An isoleucine at the start of a target helix meets both the first and second helices of the binder, as well as one of its loops. It belongs to the UPF0435 protein BT9727_0383 of Bacillus thuringiensis subsp. konkukian, here paired with an 86-residue, three-helix minibinder. All structures and outcomes are computed predictions rather than measurements, and real binding may differ.

Target sequence: MDLSVKSEENVEYMVEAIKEKLRMVNAGAMRAASFNEEMYEDLRDIYEHVMKRETFSISEMQAITEELGTLIKK

Starting binder: QSEEERERKKRRALRRAARIAERLLERVEELIEEGDEDNEGRIEILLAGAPSVLELAYEGAENNYEDVDNEEDGERFRAWRRARRR

Backbone model:
Amino acid sequence: MDLSVKSEENVEYMVEAIKEKLRMVNAGAMRAASFNEEMYEDLRDIYEHVMKRETFSISEMQAITEELGTLIKK
Amino acid sequence: QSEEERERKKRRALRRAARIAERLLERVEELIEEGDEDNEGRIEILLAGAPSVLELAYEGAENNYEDVDNEEDGERFRAWRRARRR
Repeated sequence: MDLSVKSEENVEYMVEAIKEKLRMVNAGAMRAASFNEEMYEDLRDIYEHVMKRETFSISEMQAITEELGTLIKK
Repeated sequence: QSEEERERKKRRALRRAARIAERLLERVEELIEEGDEDNEGRIEILLAGAPSVLELAYEGAENNYEDVDNEEDGERFRAWRRARRR
């Protein structure tokens, strides 16, 4: 998957991977359509960070979910 | 003795999980108090991650270790994000 190319398919891939990795419940806001296209690079940054980690501390989990929330505003 | 230790650990884990849940709810209330409709999605994402956060809080008390409570990891993540947004 070439994430250097912005596309809705890549957004969906990253969002679903993050949901699975962090074991998030299935929420309406965690869908590709919810994420601002202008924030694609920010989402990719978070995705790469999350995928590099094998484990997460509580503080890190909360920081990541807070940051994801900033990417879904229109 | 060993049973008493397990019971004390369980009570501590439950208390920690309650404190973490309380802080999460306070954050949600802060976002609601701002009155910005754009905060709905932020709240949904925070709540979507809450079960995993609470599970970590409970399991961390059984391990009694810093890996679960490492607040520096969250601070490093936030600092890293700030630097990249510039």

## Variant 1: R85K

Binder Arg85, in helix 3, only grazes target Asp42 and Thr70. R85K is predicted to leave an equally good binder, and is not kept. The lysine still grazes Asp42 and preserves the charge, which may explain the tolerance.

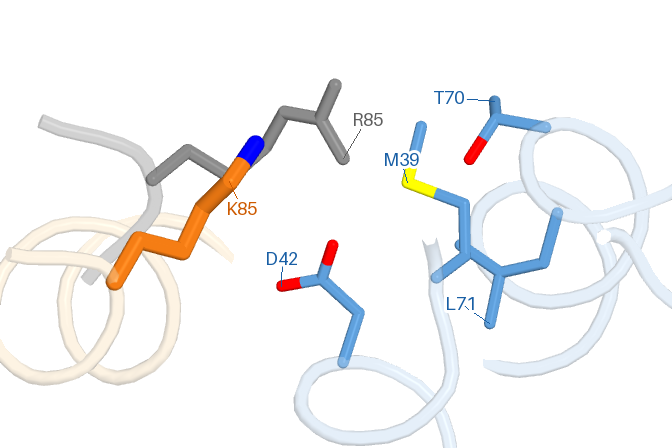
R85K near target Asp42 and Thr70, with the old side chain gray, the new one orange and target residues blue. Dashes in these pictures mark polar contacts in a single prediction; the text follows the consensus of the predictions, so the two can differ.

## Variant 2: S52G and V68S

Binder Ser52, in helix 2, hydrogen-bonds to the backbone of target Leu22 and Arg23, while loop residue Val68 rests against target Ile58 and pairs with its backbone. Adding S52G and V68S should make binding weaker. No reliable pose emerges, so new contacts are unknown. Glycine may loosen the helix, or serine may give up useful nonpolar surface.

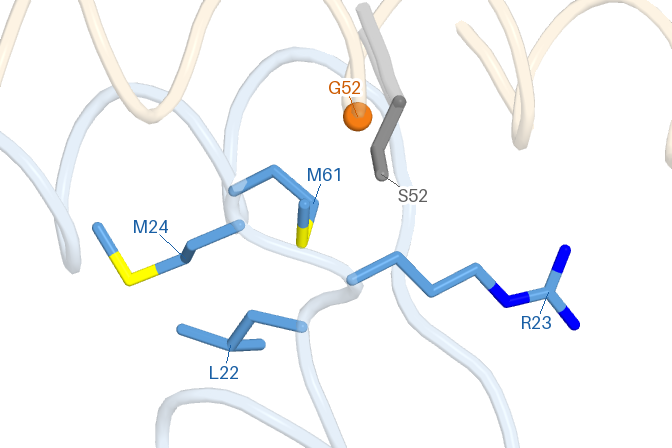
S52G near target Leu22, Arg23, Met24 and Met61.

## Variant 3: A57M, R78L and R84K

Binder Ala57, in helix 2, brushes target Ile58. In helix 3, Arg78 lies against target Ala63 and Arg84 forms a salt bridge with target Asp45. Together, A57M, R78L and R84K presumably make the modelled binder inferior to the running best. Met57 remains peripheral, Leu78 touches target Ala63 and Glu67, and Lys84 keeps the bridge. The cost may lie in lost backbone hydrogen bonds to target Arg23 and Ile58, though no single replacement can be blamed.

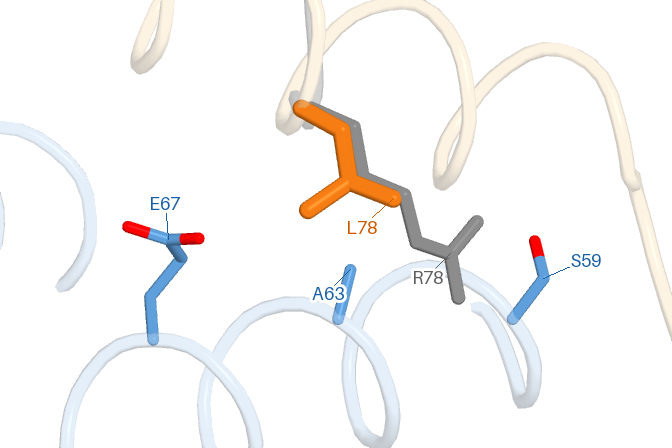
R78L near target Ser59, Ala63 and Glu67.

## Variant 4: G49M, R81Y and R84Y

Binder Gly49, in helix 2, scarcely reaches target Met24 and Thr65. In helix 3, Arg81 forms salt bridges with target Asp42 and Glu67, and Arg84 with Asp45. The predicted affinity conferred by G49M, R81Y and R84Y trails that of the running best. The pose shifts, and Met49 meets target Met24 and Asn26. The tyrosines still touch the acidic patch but cannot form salt bridges, a plausible source of the loss.

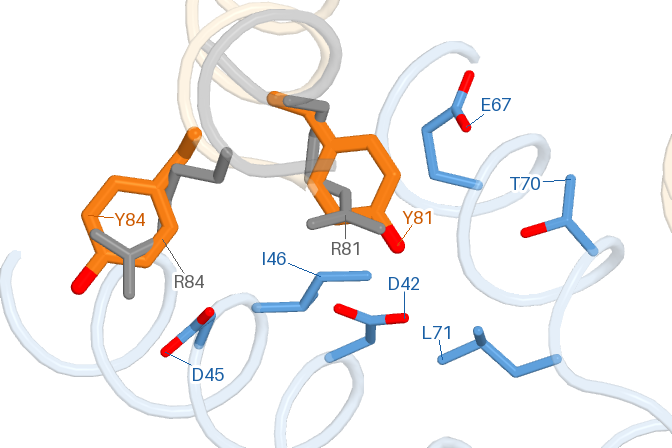
R81Y and R84Y near target Asp42, Asp45, Ile46 and Glu67.

## Variant 5: R27Q, R42E and D69F

Binder Arg27, in helix 1, forms a salt bridge with target Glu66. Arg42, in helix 2, rests on target Gly69, and loop residue Asp69 grazes target Ile58. Computed binding strength with R27Q, R42E and D69F seems higher than for the running best, and all three are carried forward. Gln27 hydrogen-bonds to Glu66, Glu42 stays on Gly69, and Phe69 adds nonpolar contact with Ile58. This variant alone cannot apportion the gain.

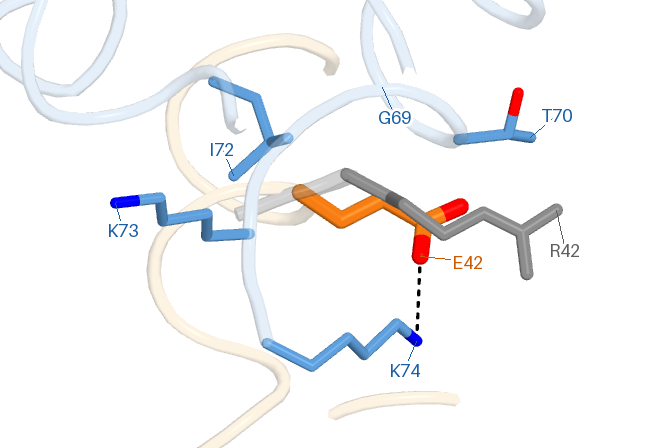
R42E near target Gly69, Lys73 and Lys74.

## Variant 6: I32A, L56I and F69D

Binder Ile32, in helix 1, has no lasting target contact. Leu56, in helix 2, lies against target Phe56, Ser57 and Ile58, the last shared with binder Phe69. The I32A, L56I and F69D changes seem to do nothing to predicted binding, and are not kept. The new Ile56 meets target Phe56 and Met61, while Asp69 hardly reaches Ile58. The phenylalanine at binder position 69 appears dispensable.

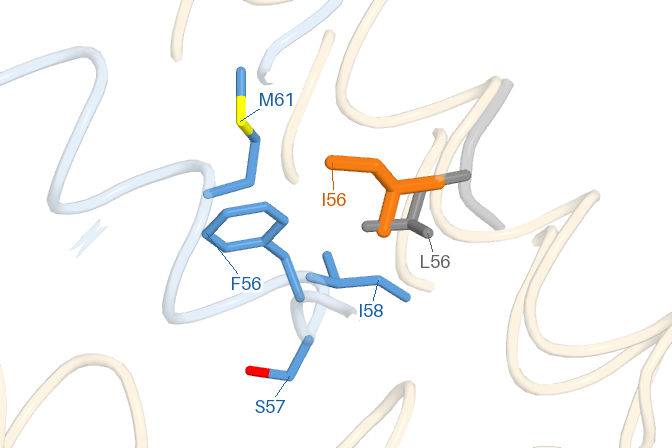
L56I near target Phe56, Ser57, Ile58 and Met61.

## Variant 7: Q1S, E42R and F69D

The binder's terminal Gln1 has no stable partner, whereas Glu42 and Phe69 touch target Gly69 and Ile58, respectively. Q1S, E42R and F69D are expected to leave an equally good binder, so the running best stands. Arg42 still contacts Gly69, and Asp69 only brushes Ile58. Since two of the three earlier replacements revert without evident cost, R27Q is the likeliest source of that gain.

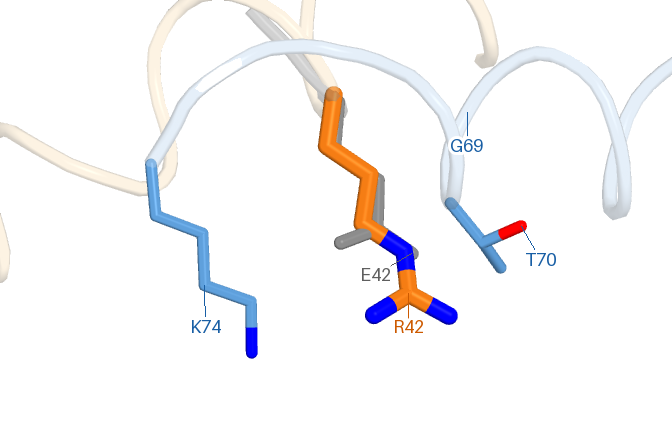
E42R near target Gly69, Thr70 and Lys74.

## Variant 8: E44T, E72Q and D73Y

Binder Glu44, in helix 2, hydrogen-bonds to the backbone of target Ala29. In helix 3, Glu72 grazes target Ser59, and Asp73 makes a salt bridge with target Arg53 and a hydrogen bond with Ser57. Adding E44T, E72Q and D73Y should make binding far weaker. The binder can no longer be placed with confidence. The Glu44 and Asp73 carboxylates may act as anchors, but their effects are not separated.

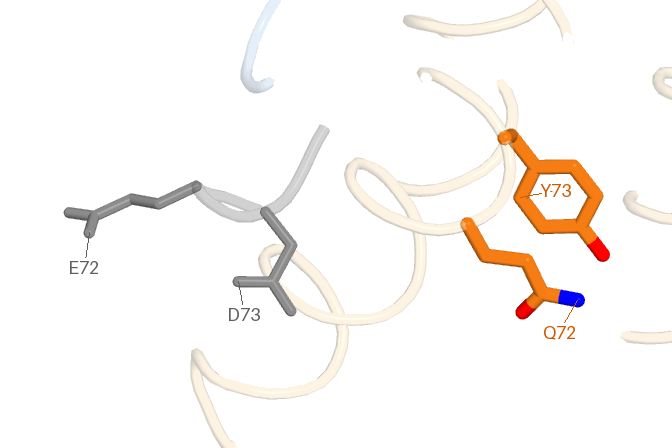
D73Y and E72Q, with the old binder laid onto the new pose and no target residue close enough to draw.

## Variant 9: L25Y and I45E

Binder Leu25, in helix 1, makes no consistent target contact, while Ile45, in helix 2, nestles among target Met30, Leu68, Gly69 and Ile72. In predicted binding, L25Y and I45E make the binder far inferior to the running best. Glu45 occupies the same hydrophobic patch, where burying a charge is probably costly. Helix 1 also loses contacts, so Tyr25 may contribute.

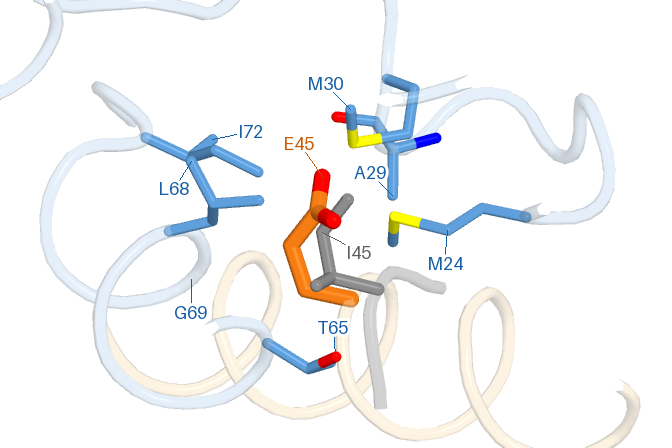
I45E among target Ala29, Met30, Leu68, Gly69 and Ile72.

## Variant 10: D67G

Asp67, in a binder loop, lightly touches target Ser57. The computed affinity conferred by D67G trails that of the running best. Glycine keeps that marginal contact, so the local contacts do not explain the result. A more flexible loop is one possibility.

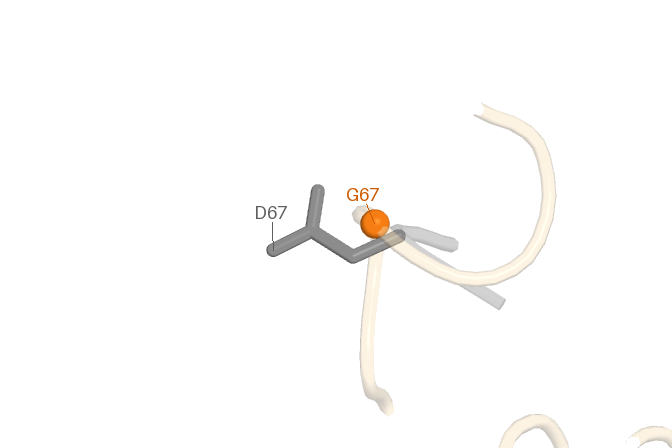
D67G, with no target residue close enough to draw.

## Variant 11: Q27H and E59D

Binder Gln27 hydrogen-bonds to target Glu66, and Glu59, in helix 2, forms a salt bridge with target Arg23. Predicted binding strength with Q27H and E59D seems level with the running best, which is retained. His27 only grazes Glu66, and the shorter Asp59 loses the bridge. Both interactions may be expendable, or offset by new ones with target Gln62 and Lys73.

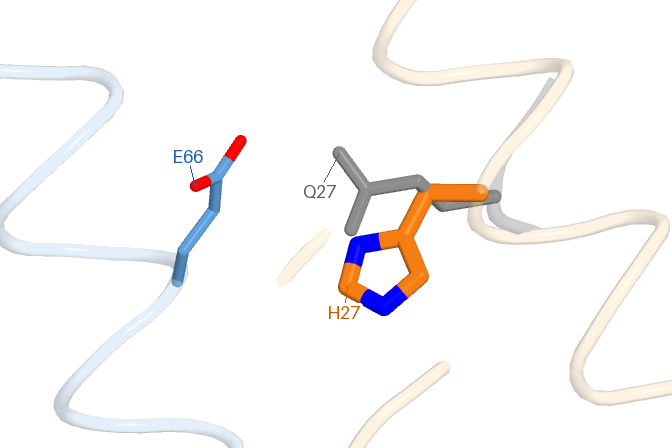
Q27H near target Glu66.

## Variant 12: E4A

Binder Glu4, early in helix 1, has no sustained target contact. The E4A change seems to do nothing in the prediction, and is not adopted. Alanine likewise finds no partner, as fits a position outside the interface.

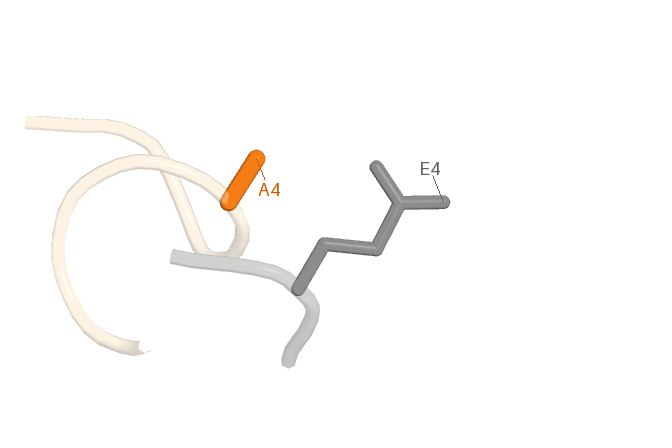
E4A, with no target residue near enough to show.

## Variant 13: P51A and R86Q

Neither binder Pro51, in helix 2, nor the terminal Arg86 steadily contacts the target in the running best. P51A and R86Q are predicted to leave a stronger binder, and both are carried forward. Neither new residue engages the target, although binder Ser52 now touches target Met61. Removing proline may regularize the helix, but the contacts offer little explanation and neither replacement is tested alone.

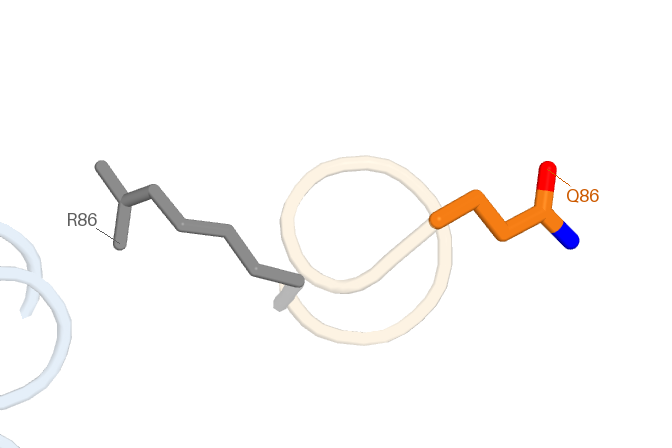
R86Q, with the old binder laid onto the new pose and no target residue near enough to show.

## Variant 14: S52E

Binder Ser52 hydrogen-bonds to the backbone of target Leu22 and touches Met61. Adding S52E should make modelled binding tighter, and it is kept. Glu52 lies along target Met61 and Arg23, taking over the salt bridge to Arg23 from binder Glu55. Unlike glycine or serine, glutamate offers both length for packing and a complementary charge, which probably explains the gain.

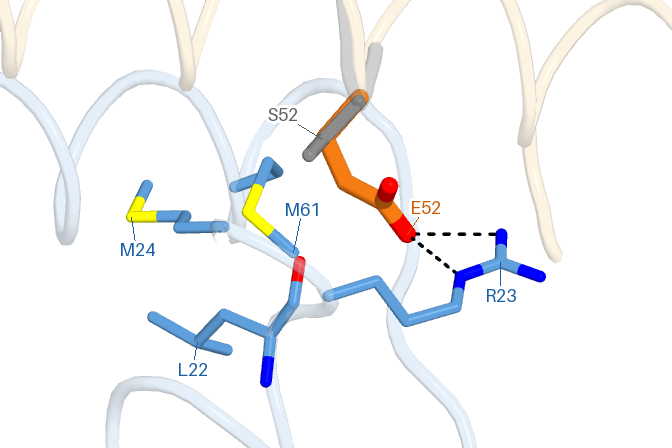
S52E near target Leu22, Arg23, Met24 and Met61.

## The final design and the target's preferences

The overall best carries R27Q, R42E, P51A, S52E, D69F and R86Q. Its interface is confidently modelled, and it is predicted to bind far better than the starting design.

Final binder: QSEEERERKKRRALRRAARIAERLLEQVEELIEEGDEDNEGEIEILLAGAAEVLELAYEGAENNYEDVFNEEDGERFRAWRRARRQ

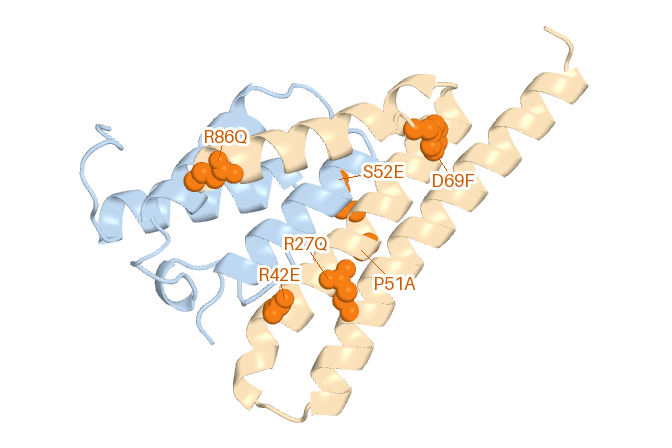
The final complex, with the target pale blue, the binder pale orange and side chains that differ from the start as orange spheres.

The predictions favor a hydrophobic side chain at binder position 45, facing target Met30, Leu68 and Ile72, and glutamate at 52, facing target Arg23. Nonpolar binder residues at 20, 53 and 56 cover the surface around target Ile58 and Met61, while the untested Phe77 and Trp80 lie against target His49.

Evidence from combined replacements is less certain. It favors keeping binder Arg81 and Arg84 opposite target Asp42, Asp45 and Glu67, and keeping the acids at binder positions 44 and 73 for the target's Ala29 backbone and Arg53. It also leans toward glutamine or histidine over arginine at binder position 27, and alanine over proline at 51. The predictions argue against burying a charge at 45, stripping those anchoring charges, or placing glycine at 52 or 67.